Side-chain swaps in a nanobody designed against a FeoA-like protein

The target is the ferrous iron transporter FeoA-like domain-containing protein from Erysipelotrichaceae.

Target sequence: MRLKDVPLSSTVKVVSIDLNEDTKRRLQSLGMLPGTPLQVLHRKKSGTMVISLRSNRFAIGSKMSAGIEVDHV

Starting nanobody, numbered sequentially: QVQLQESGGGLVQAGGSLRLSCAASGGTSSIYVMAWFRQAPGKAREFAAGILWRSGSTDYEDSVKGRFTISRDNAKNTMYLQMNSLKPEDTAVYYCAAGRLDLEIIPLSDNLYDYWGKGTQVTVSS

All structures and binding outcomes here are predictions, with no experimental measurements behind them.

What does L108→Q do? This CDR3 leucine rests against target V50, R57 and F58, and its backbone pairs with that of R57.

Prediction: Computed binding drops sharply from the starting design, our initial reference. The variant has no reliable pose, perhaps because a polar amide suits this largely greasy patch poorly.

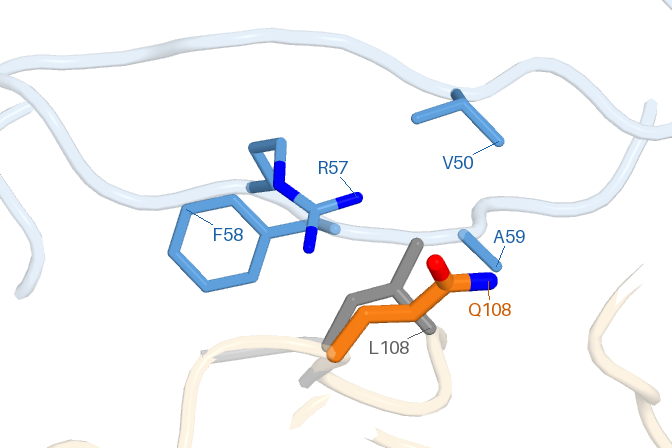
L108→Q laid onto the earlier pose, with the old side chain gray, the new one orange and target V50, R57, F58 and A59 blue. Each close-up shows one of several predicted models, with close polar atoms joined by dashes; the text counts only contacts that most of the models share.

What about P107→W, where the proline only grazes target R57 and F58?

Prediction: The modelled interaction gets weaker, and no clear pose emerges. Proline may matter more for shaping the loop than for its contacts.

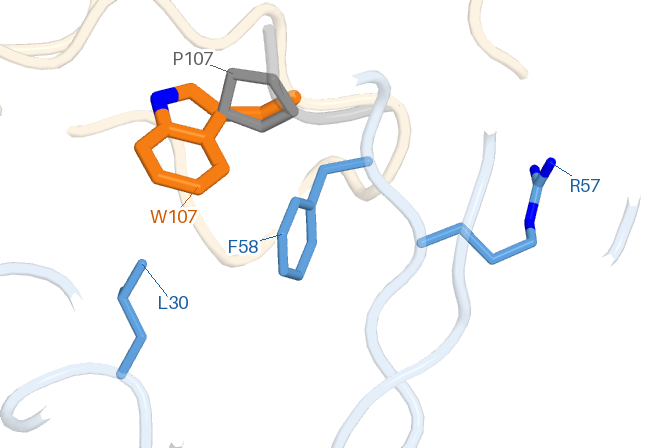
P107→W beside target L30, R57 and F58.

How does L112→E fare, replacing a CDR3 leucine that lies against target N56 and F58?

Prediction: Computed binding is about level, so the reference stays. Glutamate keeps the F58 contact and hydrogen-bonds to N56, while binder P107 settles onto F58. These contacts may offset the cost of adding a charge.

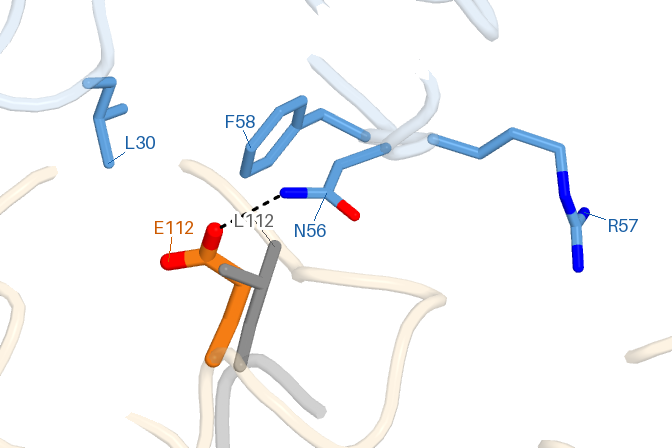
L112→E near target N56 and F58.

Binder N111, also in CDR3, hydrogen-bonds to target N56. What follows from N111→F?

Prediction: A large predicted loss, with no dependable pose. Phenylalanine's ring cannot make that bond, and its bulk may also interfere.

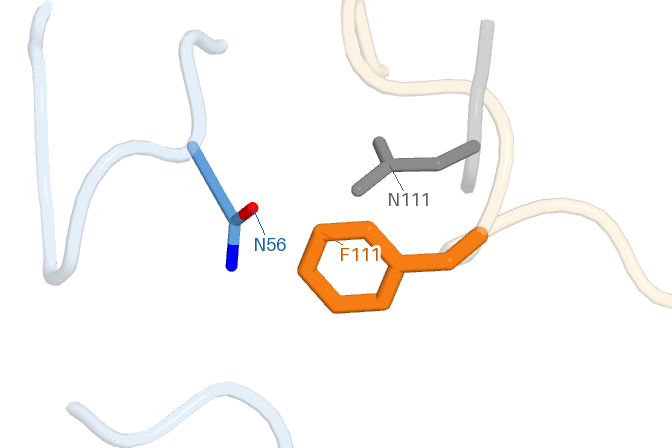
N111→F next to target N56.

What happens with E104→N, at a CDR3 position that just brushes target M64?

Prediction: Computed binding goes down. The asparagine finds no lasting contact, and binder D102 loses its salt bridge to target R26, suggesting an indirect effect on the loop.

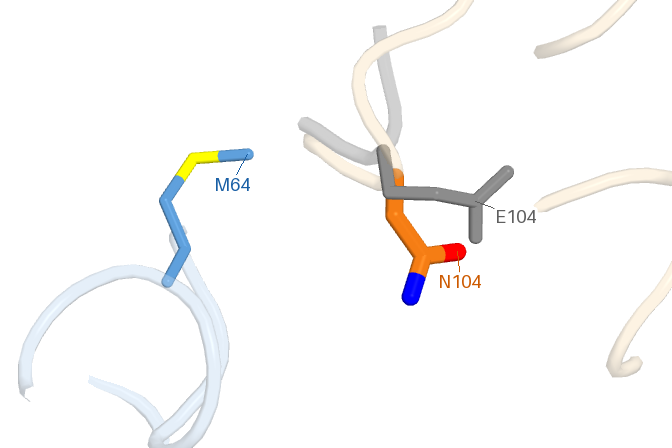
E104→N with target M64.

What comes of S57→N + E104→D + S109→D? Binder S57, in CDR2, has no regular target contact, and E104 skims target M64. Binder S109 touches target N56 and hydrogen-bonds to the R57 backbone.

Prediction: The modelled interaction gets stronger, and this variant becomes the reference. D109 keeps the hydrogen bond and now lies against target R57, forming a salt bridge. Binder P107 closes onto target F58 and L108 gains a backbone hydrogen bond to R57, while binder N57 and D104 make little or no contact. Charge pairing is a plausible cause, though the swaps are not tested separately.

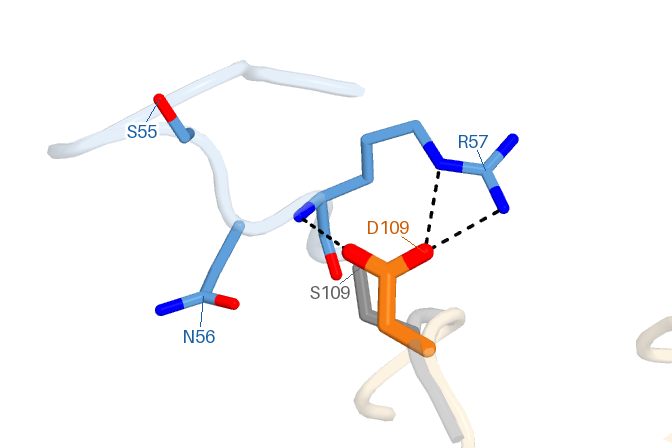
S109→D beside target S55, N56 and R57.

How does L108→P play out, given the leucine's contacts with target V50, R57 and F58 and its backbone bonding to R57?

Prediction: The swap is predicted to weaken binding greatly, leaving the pose uncertain. Proline lacks a backbone NH and leucine's reach, so it probably disrupts both pairing and packing.

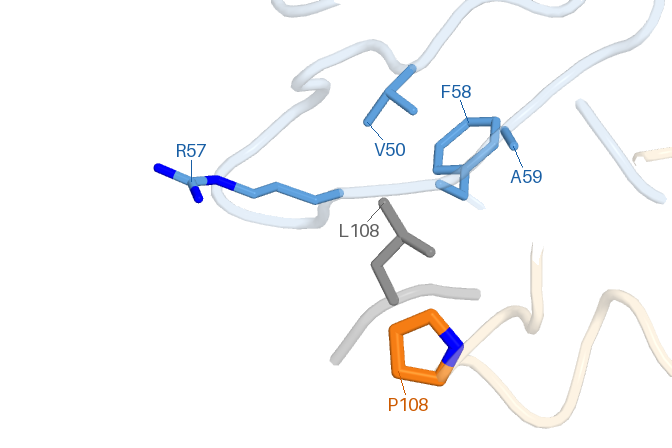
L108→P among target V50, R57 and F58.

And I105→V + D109→N? In CDR3, I105 sits against target F58, I60 and M64, while D109 pairs with target R57.

Prediction: A predicted loss. Valine keeps the same partners. N109 holds the hydrogen bond to the R57 backbone and leans on target N56, but the salt bridge goes, as does binder L108's added hydrogen bond. The missing charge or the smaller side chain could be responsible.

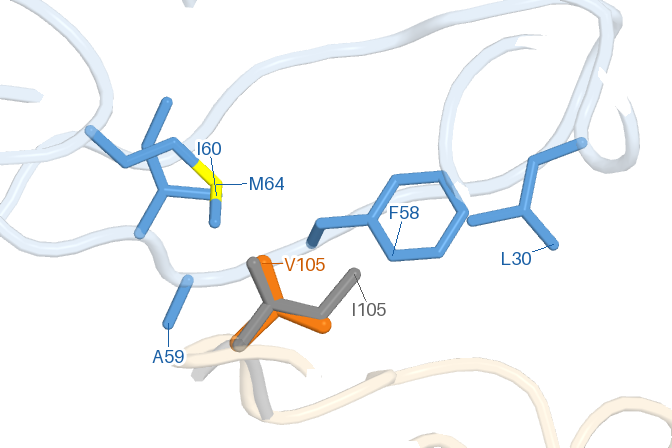
I105→V near target F58, I60 and M64.

What if L108→Y puts a ring where leucine meets target V50, R57 and F58?

Prediction: Modelled binding weakens. Tyrosine retains V50, R57 and the backbone pairing but loses F58. Binder P107 and L112 also come off F58, and D109 stops packing against R57, as though the ring nudges the loop aside.

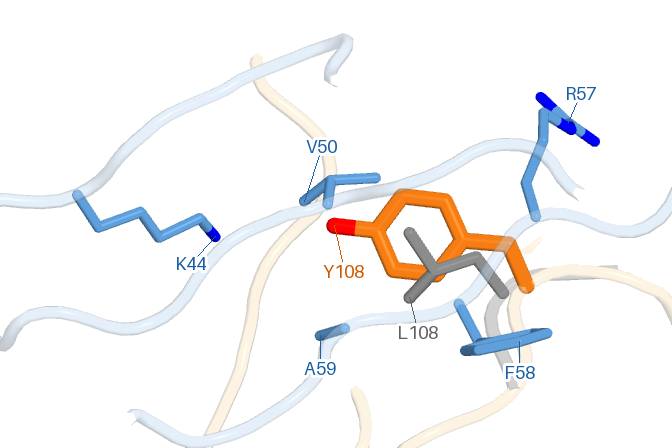
L108→Y with target K44, V50, R57 and F58.

How does L103→M + I105→Y compare? Binder L103 lies on the target helix at T23, R26 and L27, and I105 on target F58, I60 and M64.

Prediction: Computed binding falls steeply. Tyrosine keeps isoleucine's partners, but methionine trades T23 for M64. Binder L101 loses target L30, and D102 loses its packing and salt bridge with R26. The reshaped pair may pry this stretch of CDR3 off the helix.

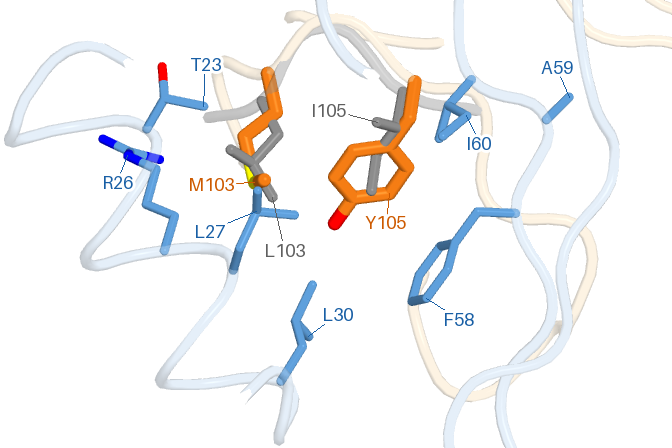
L103→M + I105→Y near target T23, R26, L27, F58 and I60.

What does L108→A + D109→N bring? The leucine covers target V50, R57 and F58, and the aspartate forms the salt bridge with R57.

Prediction: The modelled interaction gets much weaker, with no settled pose. Losing hydrophobic bulk and charge together probably undermines the hold on this strand.

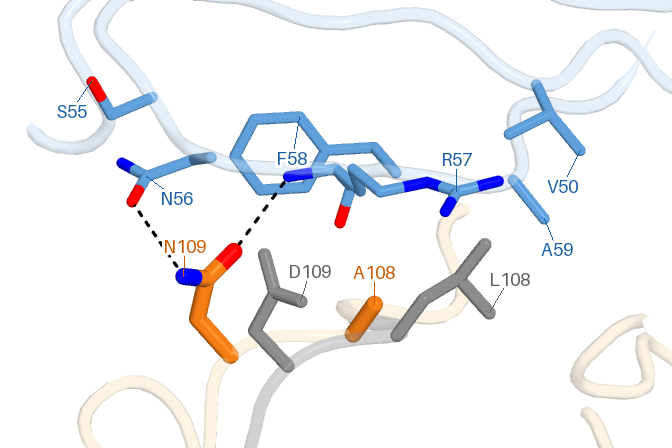
L108→A + D109→N beside target V50, N56, R57 and F58.

What about L112→Y, where leucine touches target N56 and F58?

Prediction: Computed binding goes up, making this the new reference. Tyrosine keeps both contacts, hydrogen-bonds to N56 and reaches target L30, which binder L103 now touches too. Glutamate also bonded to N56 without a predicted gain, so the ring's added packing may be the difference.

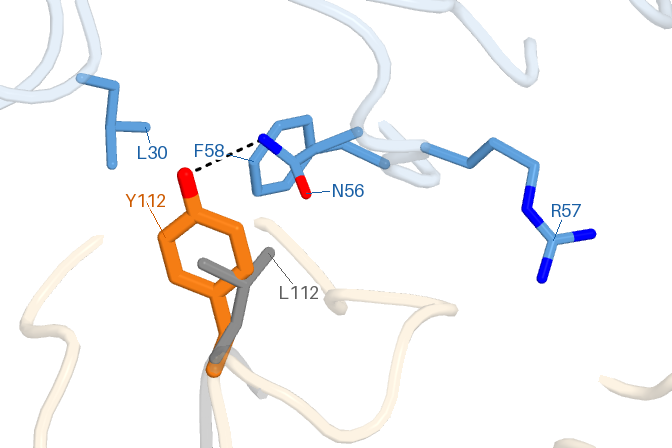
L112→Y with target L30, N56 and F58.

Where does L103→Y + D104→I lead? The leucine nestles among target T23, R26, L27 and L30, while the aspartate hardly reaches target M64.

Prediction: A heavy predicted loss, and the nanobody cannot be placed with confidence. Tyrosine may crowd the helix, or the loop may miss its acidic residue at 104.

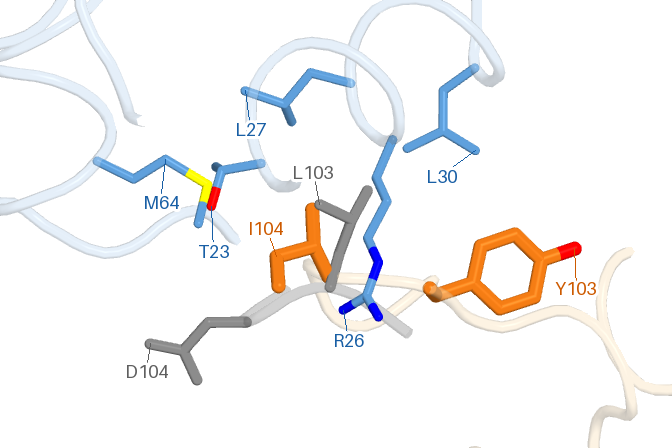
L103→Y + D104→I near target T23, R26, L27, L30 and M64.

Binder P107 now rests on target F58. What does P107→I change?

Prediction: Modelled binding weakens severely, without a trustworthy pose. As with tryptophan, a hydrophobic side chain seems no substitute for proline's constrained backbone.

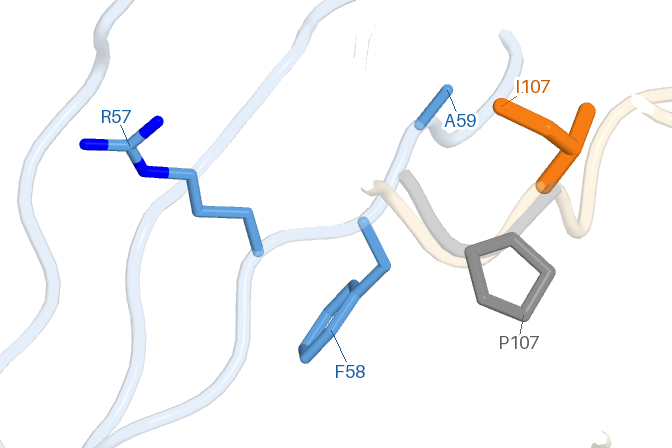
P107→I beside target R57, F58 and A59.

What happens with V33→Q + W53→I, at CDR1 and CDR2 positions that make no persistent target contact?

Prediction: The pair is predicted to strengthen binding and joins the reference. Neither new residue steadily touches the target, so the contacts do not explain the result.

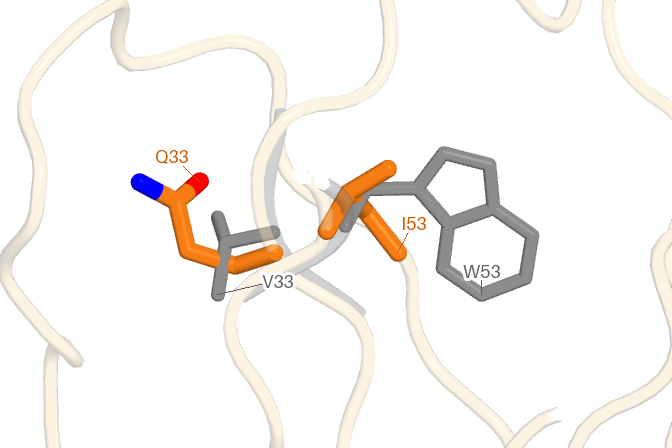
V33→Q + W53→I, with no target residue near enough to draw.

How does D104→S + L108→I fare? The aspartate grazes target M64, and the leucine fits against target V50, R57 and F58.

Prediction: Computed binding plunges, and no convincing pose appears. Isoleucine branches closer to the backbone and may fit poorly, although the swap at 104 could contribute.

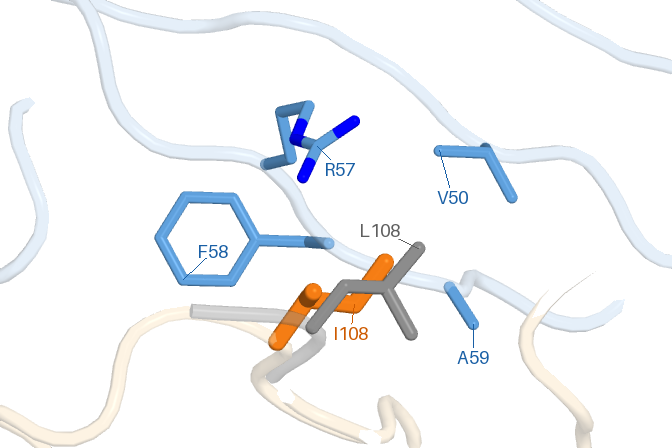
L108→I among target V50, R57 and F58.

What results from D102→S + P107→T? The aspartate lies against target R26 in a salt bridge, and the proline contacts target F58.

Prediction: A large predicted loss. Both new residues keep those partners, but a backbone hydrogen bond replaces the salt bridge. Lost charge, a looser loop or both could account for it.

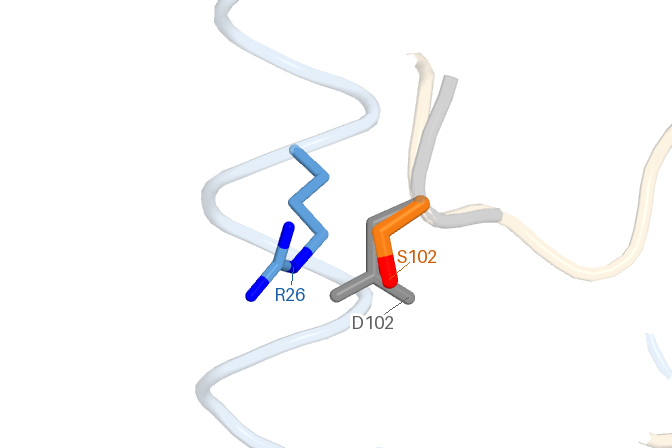
D102→S next to target R26.

The best design overall carries V33→Q + W53→I + S57→N + E104→D + S109→D + L112→Y. Its interface is confidently modelled, and its predicted binding is far stronger than the starting nanobody's.

Final sequence: QVQLQESGGGLVQAGGSLRLSCAASGGTSSIYQMAWFRQAPGKAREFAAGILIRSGNTDYEDSVKGRFTISRDNAKNTMYLQMNSLKPEDTAVYYCAAGRLDLDIIPLDDNYYDYWGKGTQVTVSS

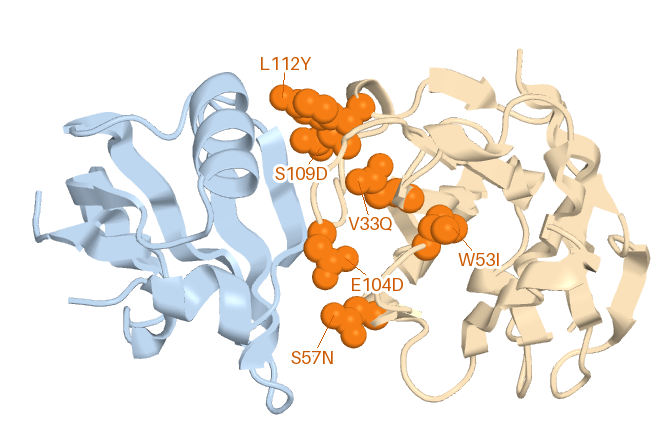
The final complex, with the target pale blue, the binder pale orange and changed side chains as orange spheres.

For this target, the predictions favor a CDR3 that pairs its backbone with the target strand, binder I106 with A59 and binder L108 with R57. Medium-sized aliphatic side chains supply much of the packing: L103 on the target's T23 to L30 helix, I105 against target F58, I60 and M64, and L108 against target V50, R57 and F58.

Around that core, they favor aspartates at binder 102 and 109 facing target R26 and R57, proline at 107, and asparagine at 111. Tyrosine suits binder 112, where it both touches target F58 and hydrogen-bonds to N56. An acidic residue at binder 104 and the Q33 and I53 pair also appear useful, despite little or no contact.

The predictions argue against replacing binder L108 or P107, since every variant that does so loses computed binding. Aromatic bulk at 111 also looks unfavorable. So do rings at 103 and 105 and the removal of either arginine-facing aspartate, though that evidence comes only from combined swaps.